Changing a nanobody against a WH1 domain-containing protein

The target is a WH1 domain-containing protein from Agaricineae, possibly just one domain of it: MPSTSTLSDDEKAKIKSAIPTPKNKVHFGALARIYYAYPQPTKWSYAGLQGALVFSQSNQDNSFHFQMVDLDGTRGVIWDHELYEGLEFNQDRAFFLSFAGDACMIGFVFADESEAKTFFKKVKAKRNNKGSKPKSEKKKVSKGGIDKSMISAPKAGVLIRHGQHF

The starting nanobody, numbered sequentially rather than by an antibody scheme: QVQLVESGGGLVQAGGSLRLSCAASGSTENIGSMGWYRQAPGKQREVVATSLFGGRTDYADSVKGRFTISRDNDKNTVDLQMNNLKPEDTADYYCRAEELSPGEEPYEYWGQGTQVTVSS

Folding the sequences together gives this model.
């Protein structure tokens, strides 16, 4: 199991319950808050979502997901965003990571900088060619078919309709 | 801008209890951690207890089992329940908050402190 040093054993159990094996593989999880650059694309607004932010993979179709698991109660996954091919994941600050979501930029504020760094590395390793053997001579080749359509309606998480924005 | 106001300090006999409270006001939505520090005369300021926005707490070894930190995100308060107080707990107690705003460097805020005196 990946290290989640800011999470208790009880909190790790909530992740395992909400994102169970063998249907899913959890690559890393850490305490975070979600921000949107919305409605103004130049200003970050707290989405009102905090909990265990998980980088996971579905074993049914190999899709990657950012999922937030509720730690205050037992609501399970309260926010979900699928990673699209070509997603550019940025580390804007030691504690802050961002990417373009469906309708706006999405940001993650981590409680622990070392976990933000680990989360970033795990995502880059699984999404970029880092550690891939076949890419050694082709690092300069851009991927054709990368989806650059980054602005769409913000994806409502599974539970955002509980009075959250969007 | 965050302001921190402590309350609850005072004089107490050894073995007694006190509850410190710290209320945060202003733009508090980006506060990540809150906690209590203390400084006895002639000594360095030291951490007593901290609480992260996800509920994780950490305690100095000298207070484990006697002190309990609790945080109320709706009221933007962090409290320190101090039980079985000892004369060596005598110090100025300070509230601290760390702000983690996207796109900016972390920033910390301190209260003015509240005095706790434990008589033997």
């Amino acid at each position: 199991m990946p290290s989640t040093s800011t999470l208790s054993d009880d909190e790790k159990a909530k992740i395992k319950s909400a994102i169970p094996t063998p249907k899913n593989k959890v690559h890393f999880g850490a305490l975070a808050r979600i921000y949107y650059a919305y409605p103004q694309p130049t200003k970050w607004s707290y989405a009102g979502l905090q909990g265990a932010l998980v980088f996971s993979q579905s074993n049914q179709d190999n899709s990657f997901h950012f999922q937030m698991v509720d730690l205050d109660g037992t609501r399970g996954v309260i926010w979900d965003h699928e990673l699209y091919e070509g997603l550019e994941f940025n580390q804007d600050r030691a504690f802050f990571l961002s990417f373009a979501g469906d309708a706006c930029m999405i940001g993650f504020v981590f409680a622990d900088e070392s976990e933000a760094k680990t989360f970033f590395k795990k995502v880059k390793a699984k999404r970029n060619n880092k550690g891939s053997k076949p890419k050694s001579e082709k690092k300069k080749v851009s991927k054709g078919g990368i989806d650059k359509s980054m602005i769409s309606a913000p994806k409502a998480g599974v539970l955002i309709r509980h009075g959250q924005h969007f | 801008q965050v302001q921190l106001v402590e309350s609850g300090g005072g004089l107490v006999q050894a073995g007694g209890s006190l509850r410190l409270s710290c209320a945060a006001s202003g733009s508090t939505e980006n506060i990540g951690s809150m906690g209590w520090y203390r400084q006895a005369p002639g000594k360095q300021r030291e951490v007593v207890a901290t609480s992260l926005f996800g509920g994780r707490t950490d305690y100095a070894d000298s207070v484990k089992g006697r002190f309990t930190i609790s945080r109320d995100n709706d009221k933007n308060t962090v409290d320190l329940q101090m039980n079985n107080l000892k004369p060596e707990d005598t110090a100025d107690y300070y509230c601290r908050a760390e702000e983690l705003s996207p796109g900016e460097e972390p920033y910390e805020y301190w209260g003015q402190g509240t005095q706790v005196t434990v008589s033997s």

All structures and effects on binding described here are computed, not measured.

1. In the binder's CDR1, the backbone of E29 hydrogen-bonds to target R33, while F53 in CDR2 rests against target L31, A32, R33, Q50 and A111. Could E29F/F53W cost the binder some of its grip? Yes, the predicted grip loosens. The variant has no reliable placement on the target, and either of the bulkier side chains could be responsible. The starting design remains the parent sequence.

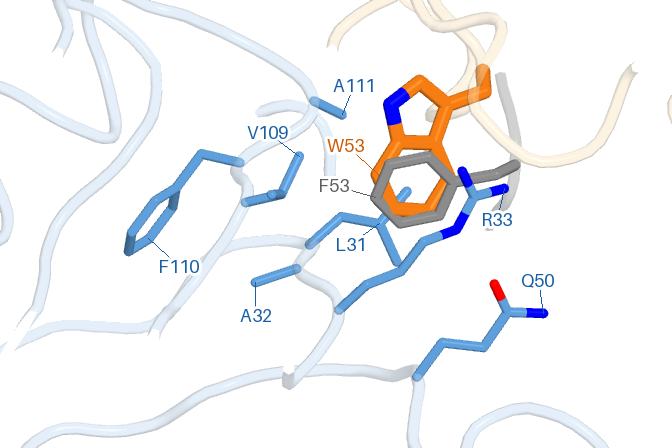
F53W near target L31, R33 and A111, with the old side chain gray, the new one orange and target residues blue. Throughout, dashed lines are the polar contacts of just the one model drawn; the discussion ignores those that don't recur across predictions.

2. Is F53W alone, enlarging the ring that lies on target L31, A32, R33, Q50 and A111, expected to increase affinity? No; a decrease is expected, and the change is dropped. The binding geometry is again uncertain, perhaps because the larger indole does not settle into the space phenylalanine occupies in this parent sequence.

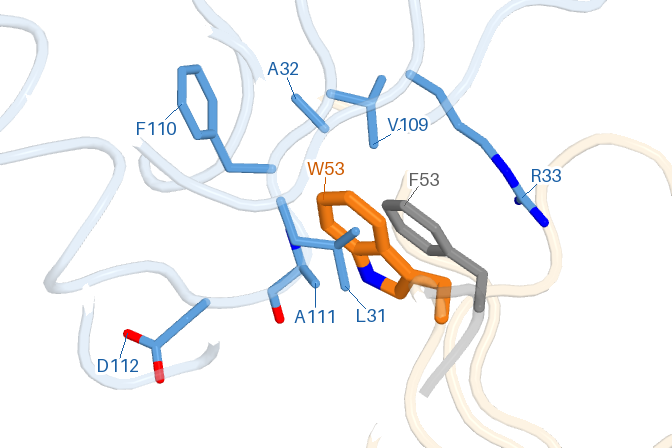
F53W laid onto the earlier design's pose, near target L31, R33, V109 and A111.

3. Binder N30, in CDR1, hydrogen-bonds to target Y35. Does N30Y reduce the predicted affinity? Yes, it reduces it sharply, so asparagine stays. No trustworthy complex emerges. Tyrosine can form hydrogen bonds too, but its hydroxyl sits at the end of a long, rigid side chain and probably overshoots the partner.

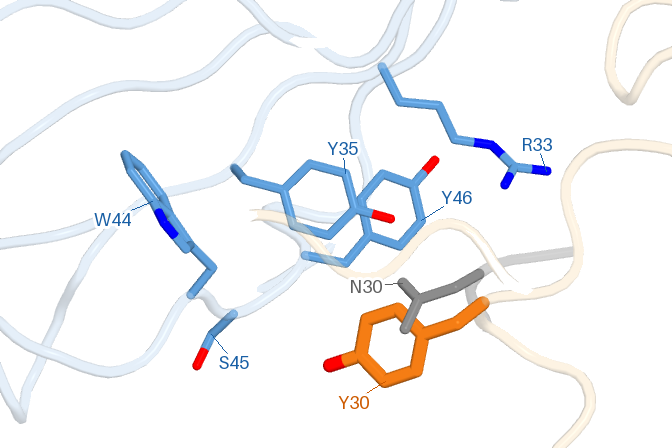
N30Y near target R33, Y35, W44 and Y46.

4. In the binder's CDR3, G103 makes a backbone hydrogen bond to target R93. Does G103F sacrifice binding strength? Yes, much of the predicted strength is lost, and the variant is set aside with no clear docking position. Glycine permits backbone angles that other residues resist, and the loop may need that freedom to reach R93.

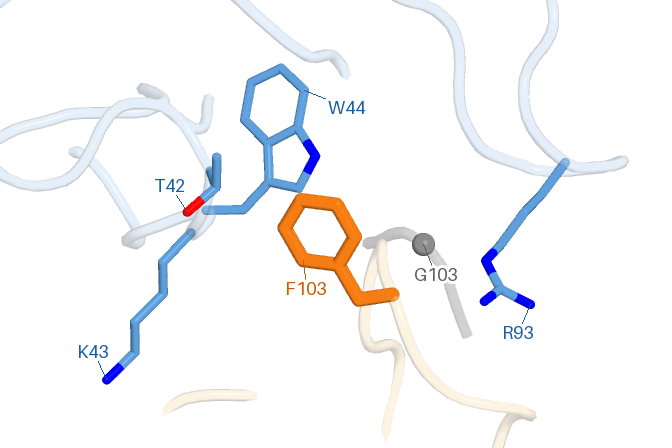
G103F near target K43, W44 and R93.

5. What would you expect from N30V, which puts a small hydrophobic side chain where the binder hydrogen-bonds to target Y35? It is predicted to weaken binding greatly, and the parent sequence stands. The variant finds no dependable fit. Valine's side chain cannot hydrogen-bond, which suggests that compactness alone is not enough here.

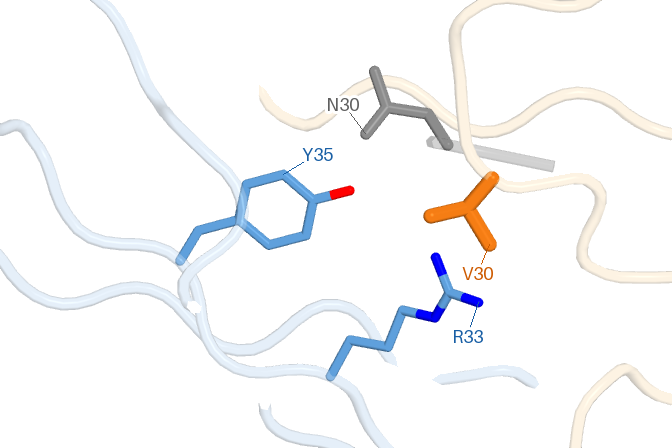
N30V near target R33 and Y35.

6. Could G103R, adding a long, charged side chain where the binder's backbone meets target R93, loosen the grip? Yes, the modelled grip loosens, though less than with phenylalanine, and glycine is retained. The complex is poorly defined. Repulsion from R93 may contribute, but the loss with both aromatic and charged replacements points toward a need for glycine itself.

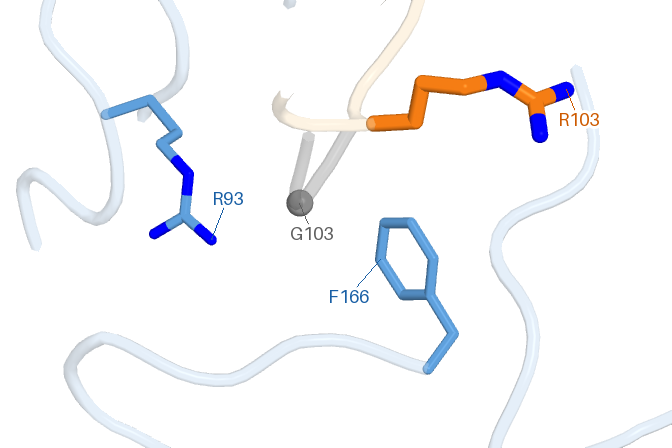
G103R near target R93 and F166.

7. Binder G55, in CDR2, has no consistent contact with the target, and E104, in CDR3, only grazes target R93 and F95. Is G55I/E104R expected to increase affinity? Yes, a large increase is expected, and this variant becomes the parent sequence. I55 now packs against target L31 and Q50, while R104 remains at the fringe. Elsewhere, binder E29 gains packing on target Y46 and a hydrogen bond to its backbone, the backbone of binder P102 bonds to target R93, and binder F53 stops packing on Q50. Covering the hydrophobic L31 with isoleucine is a plausible source of the gain, but neither change is tested alone.

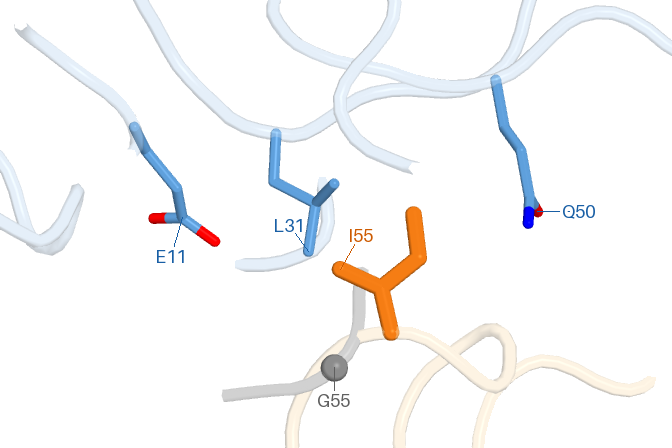
G55I near target E11, L31 and Q50.

8. The backbone of binder I31, in CDR1, hydrogen-bonds to target R33. Binder R56, in CDR2, now hydrogen-bonds to target T6, lies against T6 and L31, and forms a salt bridge with E11. Does I31L/R56M reduce the predicted affinity? Yes, severely, so the pair is discarded. The binder's position becomes uncertain. Methionine keeps much of arginine's length but cannot replace its polar bonds, although the reshaped side chain at position 31 could also matter.

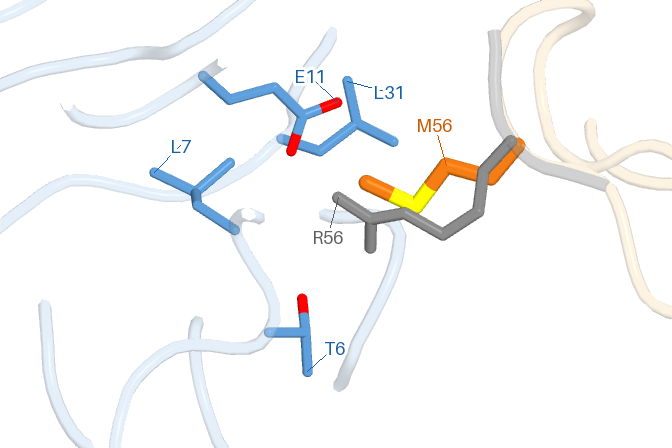
R56M laid onto the earlier design's pose, near target T6, E11 and L31.

9. In CDR3, binder L100 rests on target V109, and the backbone of G103 still bonds to target R93. Does L100P/G103A sacrifice binding strength? Yes, the computed loss is large, and the parent sequence is unchanged. No convincing complex forms. Both changes restrict the backbone, and proline also shortens the hydrophobic reach toward V109, so either might disrupt the loop's fit.

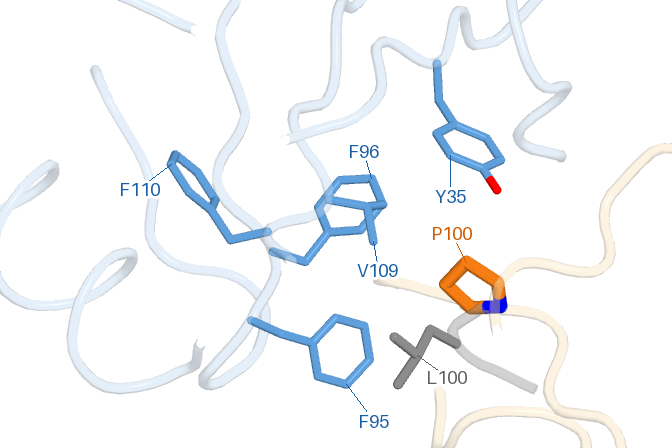
L100P near target F95, F96 and V109.

10. Binder D58, in CDR2, makes no lasting target contact, whereas E105, in CDR3, forms a salt bridge with target R93. What might D58N/E105P do to the strength of binding, if anything? It is predicted to weaken it greatly, and neither change is kept. The variant cannot be placed with confidence. Proline removes the charge that pairs with R93 and constrains the loop, making it the likelier cause, though D58N cannot be cleared.

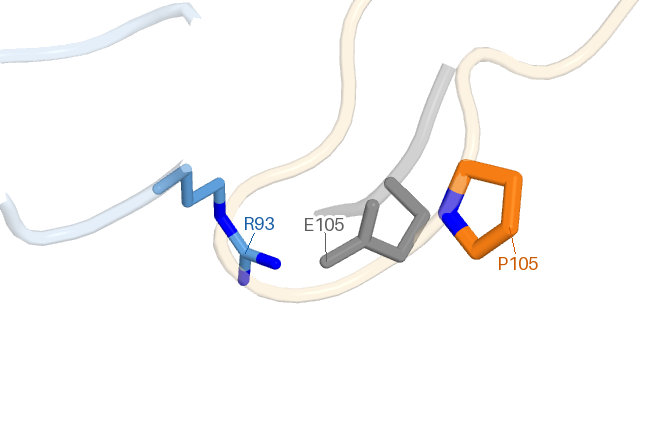
E105P laid onto the earlier design's pose, near target R93.

11. With I55 and R104 in the parent sequence, binder F53 lies on target L31, A32, R33 and A111, and its backbone hydrogen-bonds to target Q50. Could F53W cost the binder some grip in this setting? No, the predicted grip tightens, and W53 is carried forward. Tryptophan keeps those contacts and also reaches target V109, although binder I31 loses its backbone bond to target R33. The same change is unfavorable in variant 2, so its value depends on G55I, E104R or both. Perhaps they seat the binder in a way that makes room for the larger ring.

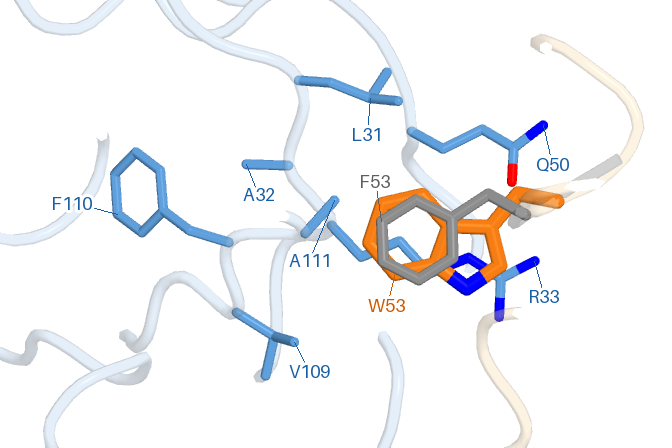
F53W near target L31, A32, R33, V109 and A111.

12. Binder S101, in CDR3, only brushes target R93 and F95. Is S101D expected to increase affinity? Yes, an increase is expected, and D101 joins the parent sequence. Aspartate is just as peripheral as serine, so the contacts do not explain the gain. A negative charge in the neighborhood of R93 might help, but no salt bridge appears.

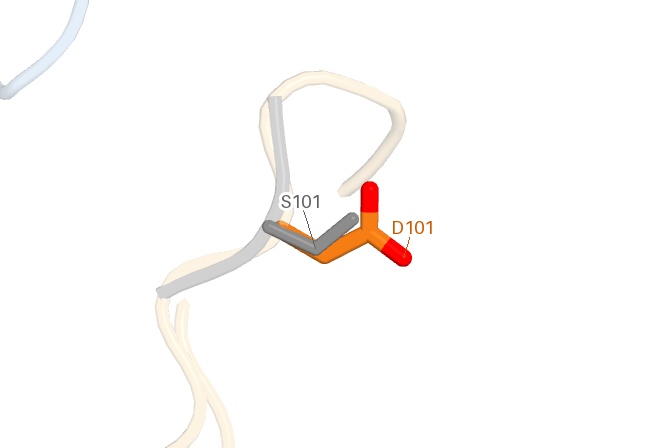
S101D, with no target residue close enough to be drawn.

13. Binder P106, in CDR3, packs against target F95. Does P106V reduce the modelled affinity? Yes, by a wide margin, so proline stays. Valine makes only glancing contact with target R93 and F95. Although it is hydrophobic and similar in size, it lacks the ring that probably both shapes the loop and sits snugly against the aromatic side chain.

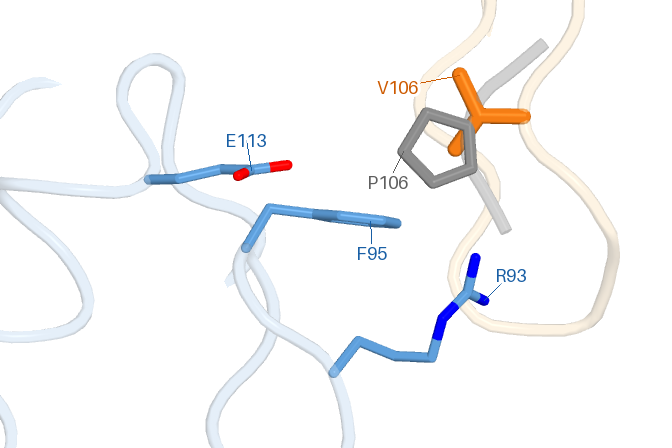
P106V near target R93, F95 and E113.

14. Binder D101 lies at the edge of target R93 and F95. Its neighbor P102 nestles among target Y35, W44, F96 and V109, with a backbone hydrogen bond to R93. Does D101Y/P102L sacrifice binding strength? Yes, predicted strength falls steeply, and the pair is dropped. The variant has no well-defined binding position. Leucine may fit this aromatic pocket less well than a compact proline, but the favorable aspartate is removed too, and the effects cannot be separated.

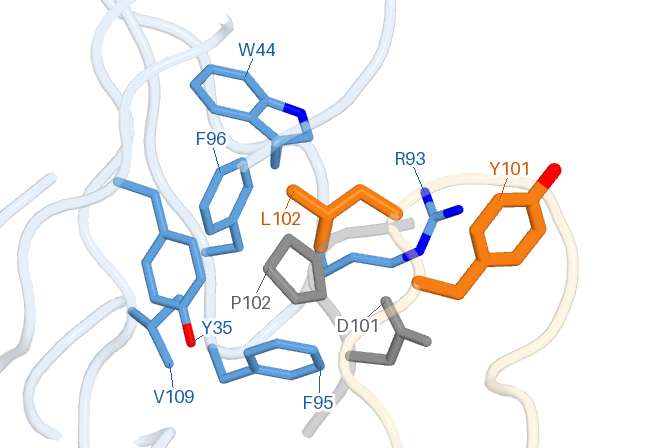
D101Y/P102L near target Y35, W44, R93, F96 and V109.

15. Binder N30 now packs against target Y35 as well as hydrogen-bonding to it. What would you expect N30D to do to binding? Probably nothing: the predicted strength is about the same, and the parent sequence keeps asparagine. Aspartate preserves both interactions. It has nearly the same shape and can accept a hydrogen bond, which seems to matter more here than charge.

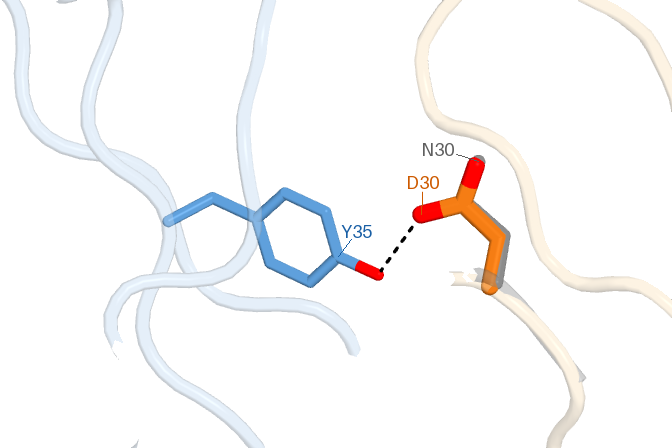
N30D beside target Y35.

16. Binder W53 covers target L31, A32, R33, V109 and A111, and its backbone bonds to target Q50. Could W53I cost the binder some of its grip? Yes, the computed grip loosens greatly, and tryptophan is retained. Isoleucine keeps the backbone bond but packs only on L31. This patch appears to need a broad ring that a shorter, branched side chain cannot replace.

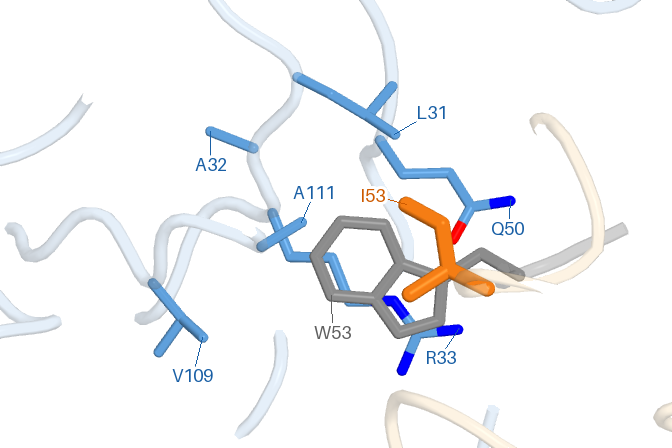
W53I near target L31, A32, R33, V109 and A111.

17. Is N30S, shortening the binder side chain that bonds to and rests on target Y35, expected to increase affinity? No; a decrease is expected, and the parent sequence stands. Serine scarcely reaches Y35. Together with the tyrosine, valine and aspartate variants, this suggests that the position needs a polar group at just the right distance.

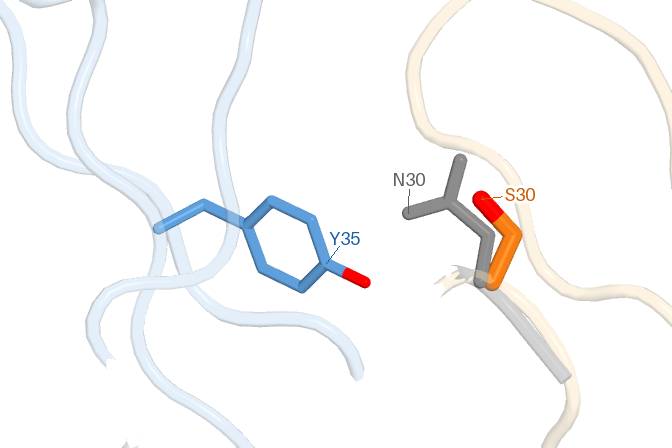
N30S beside target Y35.

The best design overall is variant 12, which carries F53W/G55I/S101D/E104R. It has a confidently modelled interface and is predicted to bind far better than the start.

Its sequence is: QVQLVESGGGLVQAGGSLRLSCAASGSTENIGSMGWYRQAPGKQREVVATSLWGIRTDYADSVKGRFTISRDNDKNTVDLQMNNLKPEDTADYYCRAEELDPGREPYEYWGQGTQVTVSS

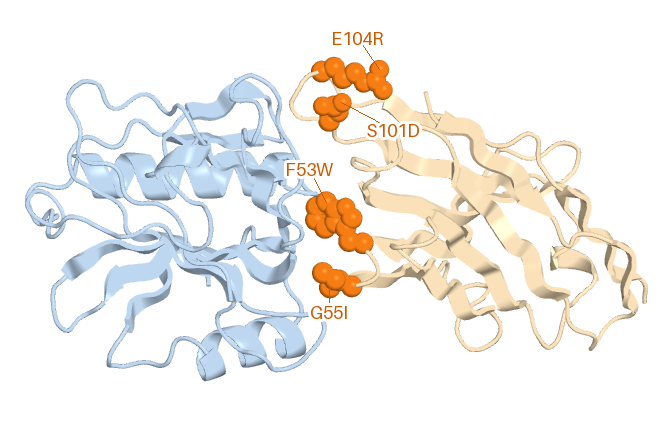
The final complex, with the target pale blue, the binder pale orange and the side chains that differ from the start as orange spheres.

What does this target want from a binder? In CDR2, the predictions favor broad hydrophobic coverage around target L31, V109 and A111. Binder position 53 needs an aromatic ring, with tryptophan preferred only once I55 and R104 are present. Binder L52 and I55 also cover L31, and R56 supplies polar bonds to target T6 and E11. In CDR1, they favor asparagine or aspartate at position 30 to meet target Y35, alongside E29 against target Y46.

In CDR3, the favored design sets L100 on target F95 and V109, P102 in the pocket by target Y35, W44 and F96, and P106 on F95. Target R93 is held by the backbone of binder residues 102 to 104 and a salt bridge from E105. Aspartate is preferred to serine at 101, for reasons the contacts leave open.

The predictions argue against replacing binder G103 or P106, shrinking position 53 to isoleucine, and putting a bulky, nonpolar or too-short side chain at 30. Binder I31, R56, L100, P102 and E105 also look best left alone, though each is changed only as part of a pair.